The target is the tryptophan synthase alpha chain: MARISVAFEHRKAFIAFITGGDPDIETTEALIPQMAAAGADIIAIGIPFSDPIAEGIVIQQADERALRAGTTTDKLLDMVKRVRKKVTIPLVFMTYINPVFTYGTKHFFEKCAECGIDGVVIPDVPFEEREEVNGACVAAGIELITMIAPTSRERIDMISRYANGFLYCMSPLGVPEVRSKTIADLKEMINHIKEVSNIPCAISFGITTPEQAQEIATVSDGTIVGSAIVQLIAQNGKNCIEPVCQYVRKMKEAVASA

The starting binder is a nanobody, numbered sequentially along its chain: EVQLVESGGGLVQAGGSLRLFCAASGFTVSDYPMAWLRQAPGKRREWVALIYPSGSTFYADSVKDRFTISRDNAKNTVSLQMNSLKPEDTAIYFCARHEDLFSMLWGQGTQVTVSS

Nothing here is measured; every structure and outcome is a computed prediction.

Problem. The first substitution is Y52F. The binder's Tyr52, in CDR2, rests against the target's Val58 and Gln231 and hydrogen-bonds to Gln61. Is the variant predicted to be a poorer binder than the template, our best design so far?

Solution. Yes, poorer, and it has no reliable pose. Phenylalanine lacks only the hydroxyl, so this particular template may depend on the bond to Gln61.

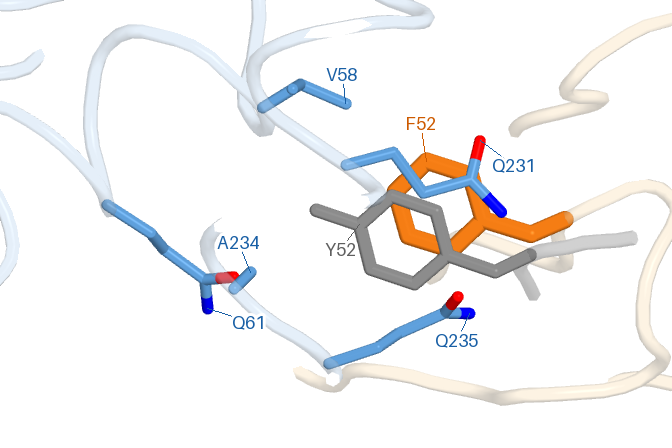
Y52F, with the old side chain gray, the new one orange, and target residues including Val58, Gln61 and Gln231 blue. In every panel, a dashed line is a polar contact in that particular model; the discussion ignores those that don't recur across predictions.

Problem. Y52V removes the same ring, while S54G removes a CDR2 hydroxyl that bonds to the target's Gln235. Is the nanobody expected to bind better with both?

Solution. No, worse. Its placement is uncertain, and either loss could be responsible.

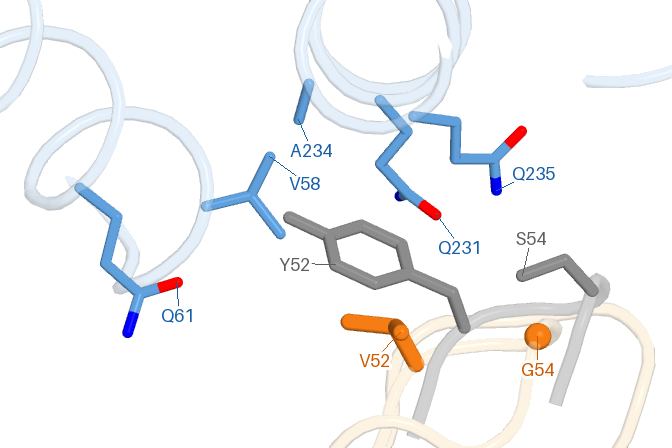
Y52V and S54G near target Val58, Gln61, Gln231 and Gln235.

Problem. Y52N puts a small amide where tyrosine meets the target's Val58, Gln61 and Gln231. In deciding what to keep, should we expect it to bind worse than the template?

Solution. Yes, worse, with no dependable pose. Asparagine can form hydrogen bonds, but is probably too short to cover the surface that a ring does.

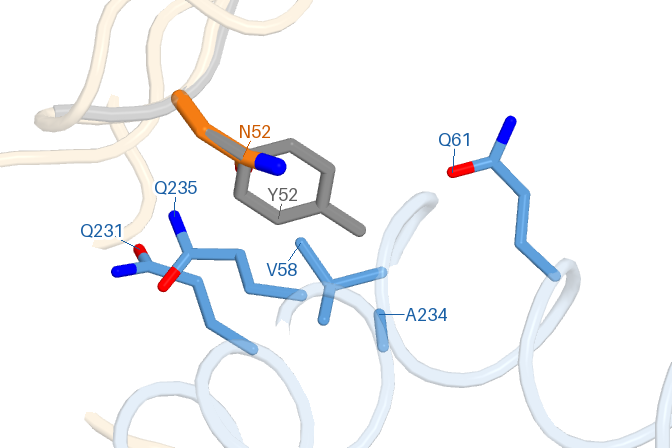
Y52N laid onto the template's pose, near target Val58, Gln61 and Gln231.

Problem. In the binder's CDR3, Ser103 hydrogen-bonds to Ser171 in a target loop. Is the S103R variant predicted to be a stronger binder?

Solution. No, weaker. This template may not readily accommodate the long, charged arginine, but without a settled pose the contacts offer no explanation.

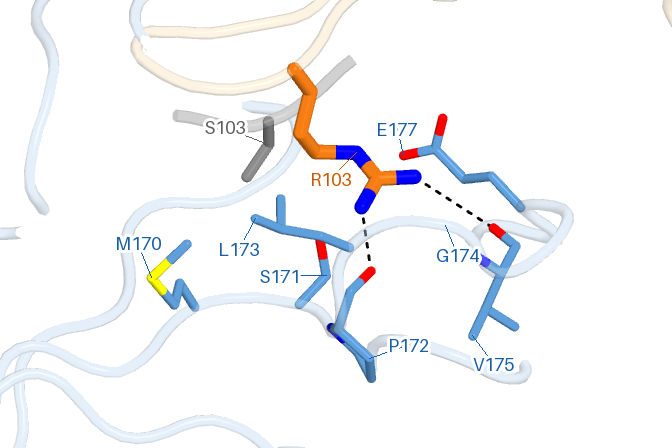
S103R beside target loop residues including Ser171 and Leu173.

Problem. L101F enlarges a CDR3 leucine that nestles against the target's Phe17, Ile59 and Gly226 and bonds backbone to backbone with Gly56. Is the variant modelled as a poorer binder?

Solution. Yes, poorer, and it cannot be placed with confidence. Both side chains are hydrophobic, so the rigid ring presumably has the wrong size or shape.

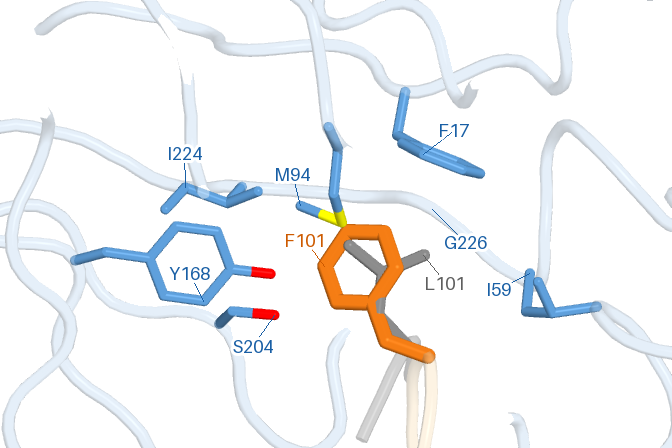
L101F among target Phe17, Ile59, Met94 and Gly226.

Problem. D100E lengthens a CDR3 aspartate that grazes the target's Ser204 and Ser227, and S103R replaces the serine bonded to Ser171. Does the pair improve predicted binding?

Solution. No, it does worse, leaving the pose unresolved. S103R alone already hurts this template, so the glutamate's effect is unknown.

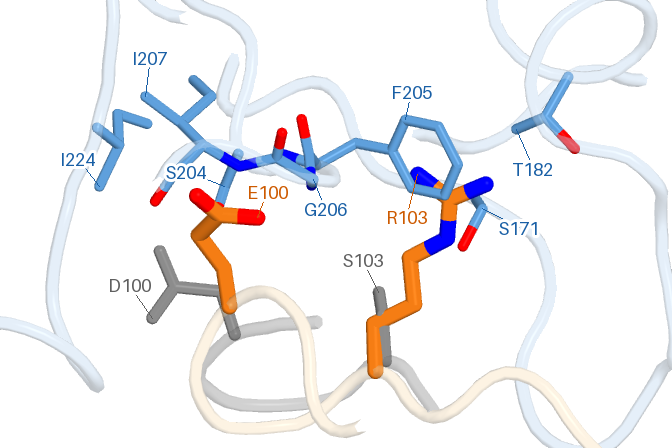
D100E and S103R laid onto the template's pose, near target Ser171 and Ser204.

Problem. This step combines Y32T and F102I. Tyr32, in CDR1, has no lasting target contact, whereas Phe102, in CDR3, lies among the target's Ala54, Glu55, Met94, Pro123, Met147, Tyr168 and Met170. Should we expect worse binding?

Solution. Yes, worse than the template, with no clear pose. Isoleucine may underfill that largely hydrophobic pocket, although Y32T could also contribute.

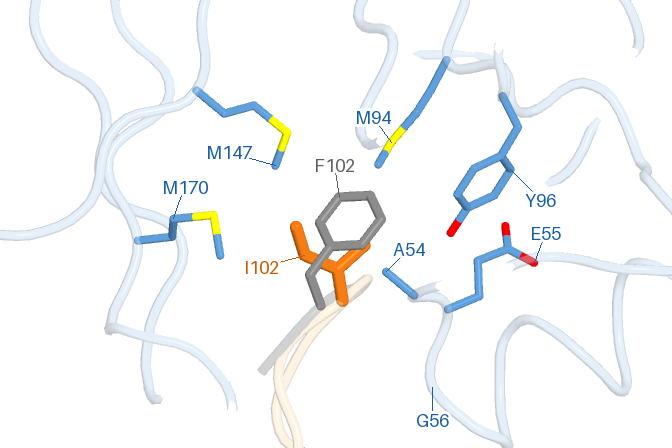
F102I with target Met94, Tyr96, Met147 and Met170.

Problem. His98, in CDR3, touches the target's Gly56, Val58 and Ser227 and hydrogen-bonds to the backbone of Ile57. Is H98F computed to give a stronger binder?

Solution. No, a weaker one, whose position is uncertain. Phenylalanine's side chain cannot make that bond, and probably leaves a target backbone group without a partner.

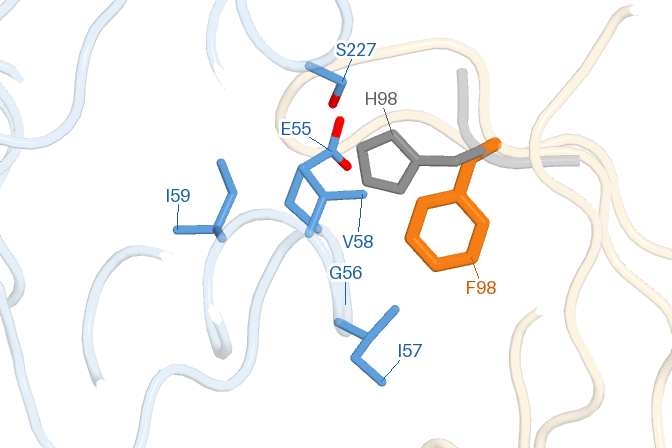
H98F beside target Gly56, Ile57, Val58 and Ser227.

Problem. Y52F removes the hydroxyl that reaches the target's Gln61, and F102I removes the ring beside its Met94 and Met147. Is the double variant predicted to be a poorer binder?

Solution. Yes, poorer, again without a trustworthy pose. Since Y52F alone also loses here, the cost of F102I remains unproven.

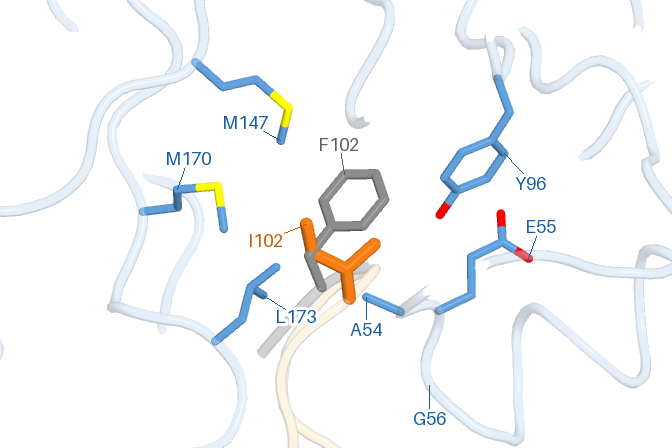
F102I near target Ala54, Tyr96, Met147 and Met170.

Problem. H98D puts a short, acidic side chain in place of the histidine bonded to the target's Ile57 backbone. Is the nanobody expected to bind better?

Solution. Yes, better, and H98D joins the template. Asp98 sits against the target's Gly56, Ile57 and Val58 and hydrogen-bonds to the backbones of both Ile57 and Val58. These residues begin a helix, where exposed NH groups and a partial positive charge suit a carboxylate. Capping that helix would explain why aspartate helps where phenylalanine does not.

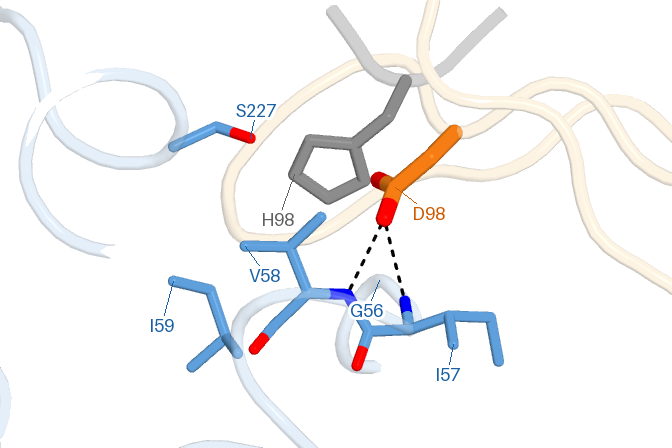
H98D with target Gly56, Ile57, Val58 and Ile59.

Problem. A35L enlarges a CDR1 alanine that touches the target's Ile57. Before keeping it, should we expect worse binding than with the new template?

Solution. Yes, worse, and no convincing pose emerges. The binder's Leu37, Trp47 and Leu50 also surround Ile57, probably leaving little room for another leucine.

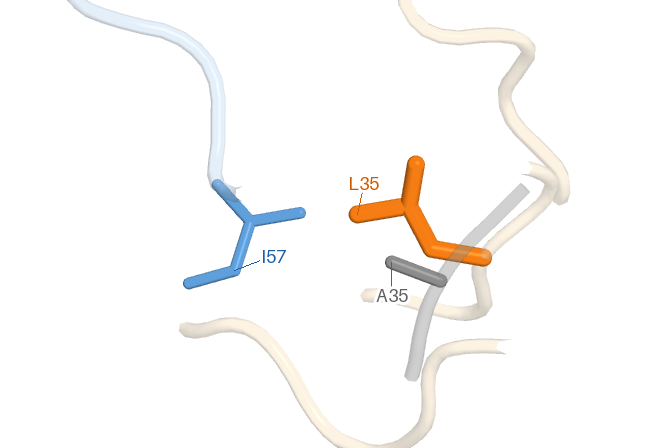
A35L next to target Ile57.

Problem. Met104, in CDR3, lies against the target's Gly56 and Ile57. Is the M104Y variant a stronger binder in the prediction?

Solution. Yes, stronger, so the template now carries H98D and M104Y. Tyr104 keeps only the contact with Ile57. A stiffer ring may cradle that side chain better than flexible methionine, though the contacts alone do not explain the gain.

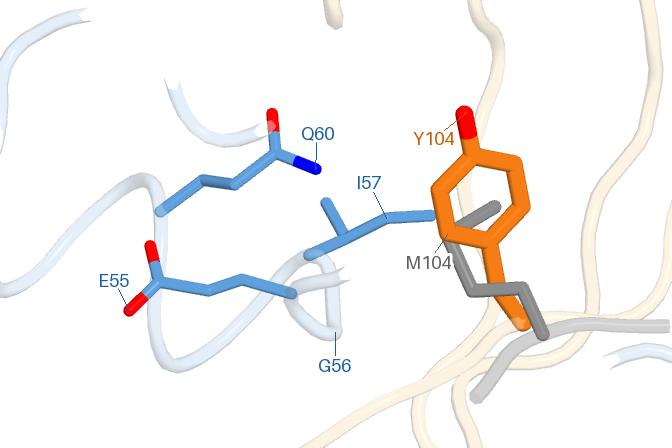
M104Y near target Glu55, Gly56, Ile57 and Gln60.

Problem. In this template, the binder's Asp100 hydrogen-bonds to the backbone of the target's Ser227. Is D100L predicted to make a poorer binder?

Solution. Yes, a far poorer one, with no reliable placement. Leucine branches much like aspartate but is nonpolar, so it probably brings a greasy surface up against polar backbone.

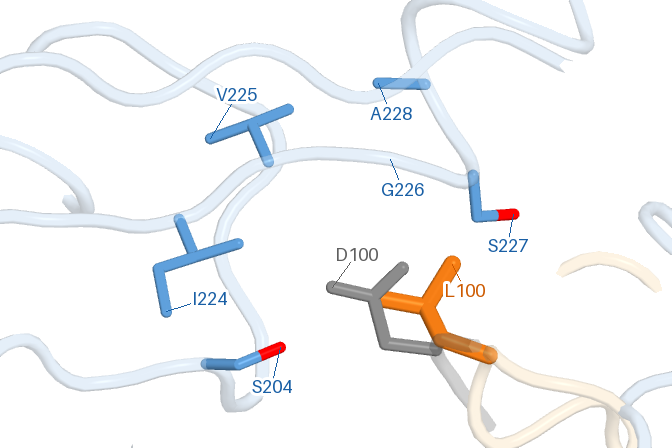
D100L laid onto the template's pose, near target Ser204, Gly226 and Ser227.

Problem. P53D replaces a CDR2 proline that only brushes the target's Gln231, and D100Y replaces the aspartate bonded to Ser227. Is modelled binding better with the pair?

Solution. No, worse, and the template stays. Asp53 gains a hydrogen bond to Gln231, while Tyr100 leans on the target's Gly226 and Ser227 and takes over the backbone bond to Gly56 from the binder's Leu101. Leu101 instead makes a backbone bond to the target's Tyr96. The binder also loses Arg44's salt bridge to target Asp51 and Tyr52's contact with target Gln235. The rearrangement seems to cost more than it gains, but neither substitution can be singled out.

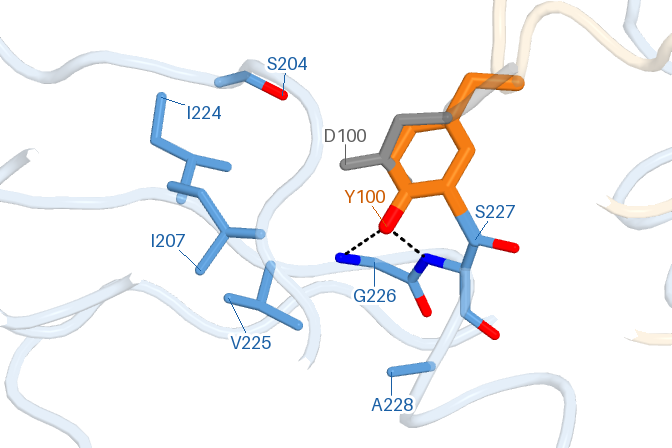
D100Y among target Ser204, Gly226 and Ser227.

Problem. This step pairs Y52F with S103R. The binder's Tyr52 now touches the target's Val58, Gln231, Ala234 and Gln235 and bonds to Gln61, while its Ser103 merely skims target Glu55, Gly56, Leu173 and Gly174. Is the variant predicted to be a stronger binder?

Solution. Yes, far stronger, and both substitutions are kept. Phe52 stays against Gln231, Ala234 and Gln235, while Arg103 bonds to the backbone of the target's Ser171 and lies along Leu173. The binder's Asp100 loses its bond to Ser227, and its Leu105 loses contact with target Pro176.

Each substitution alone made the starting design worse. Perhaps Asp98 and Tyr104 now anchor the binder well enough that the hydroxyl is dispensable and arginine can engage the loop. The two substitutions might also need each other; this step cannot tell us.

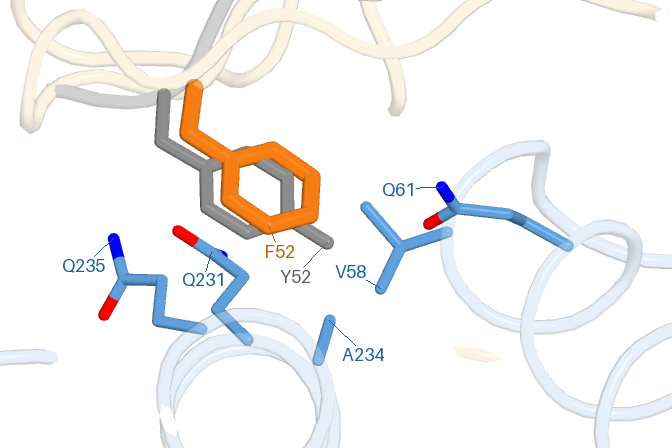
Y52F with target Val58, Gln61, Gln231, Ala234 and Gln235.

The best design carries Y52F, H98D, S103R and M104Y. It has a confidently modelled interface and is predicted to bind far better than the start.

Its sequence is: EVQLVESGGGLVQAGGSLRLFCAASGFTVSDYPMAWLRQAPGKRREWVALIFPSGSTFYADSVKDRFTISRDNAKNTVSLQMNSLKPEDTAIYFCARDEDLFRYLWGQGTQVTVSS

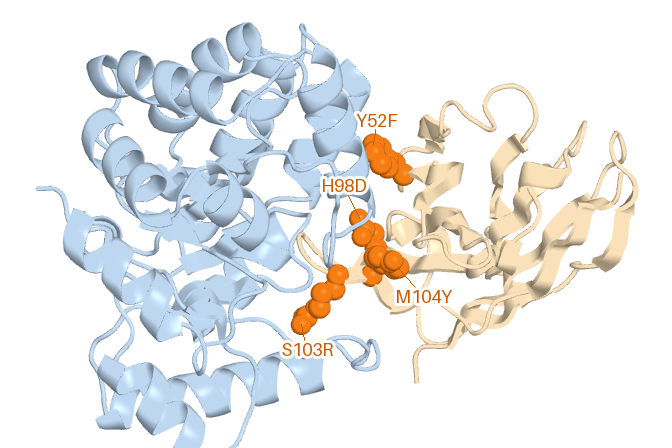
The whole final complex, with the target pale blue, the binder pale orange and the substituted side chains as orange spheres.

What, then, does this target want? At the helix beginning with its Ile57 and Val58, the predictions favor a binder aspartate at 98 to accept backbone hydrogen bonds. Around Ile57 they favor a snug hydrophobic cradle, with tyrosine at 104 and a small residue at 35. The binder's Leu101 and Phe102 fill the pocket lined by the target's Phe17, Met94, Met147 and Tyr168, and no tested replacement improves on them or on Asp100. With Asp98 and Tyr104 present, the predictions favor phenylalanine at 52, against the target's Gln231 helix, together with arginine at 103, against its Ser171 loop.

They disfavor extra bulk at 35 or 101, a nonpolar ring at 98, small side chains at 52 and especially leucine at 100. They also suggest retesting rejected substitutions, in combination, once the template has changed.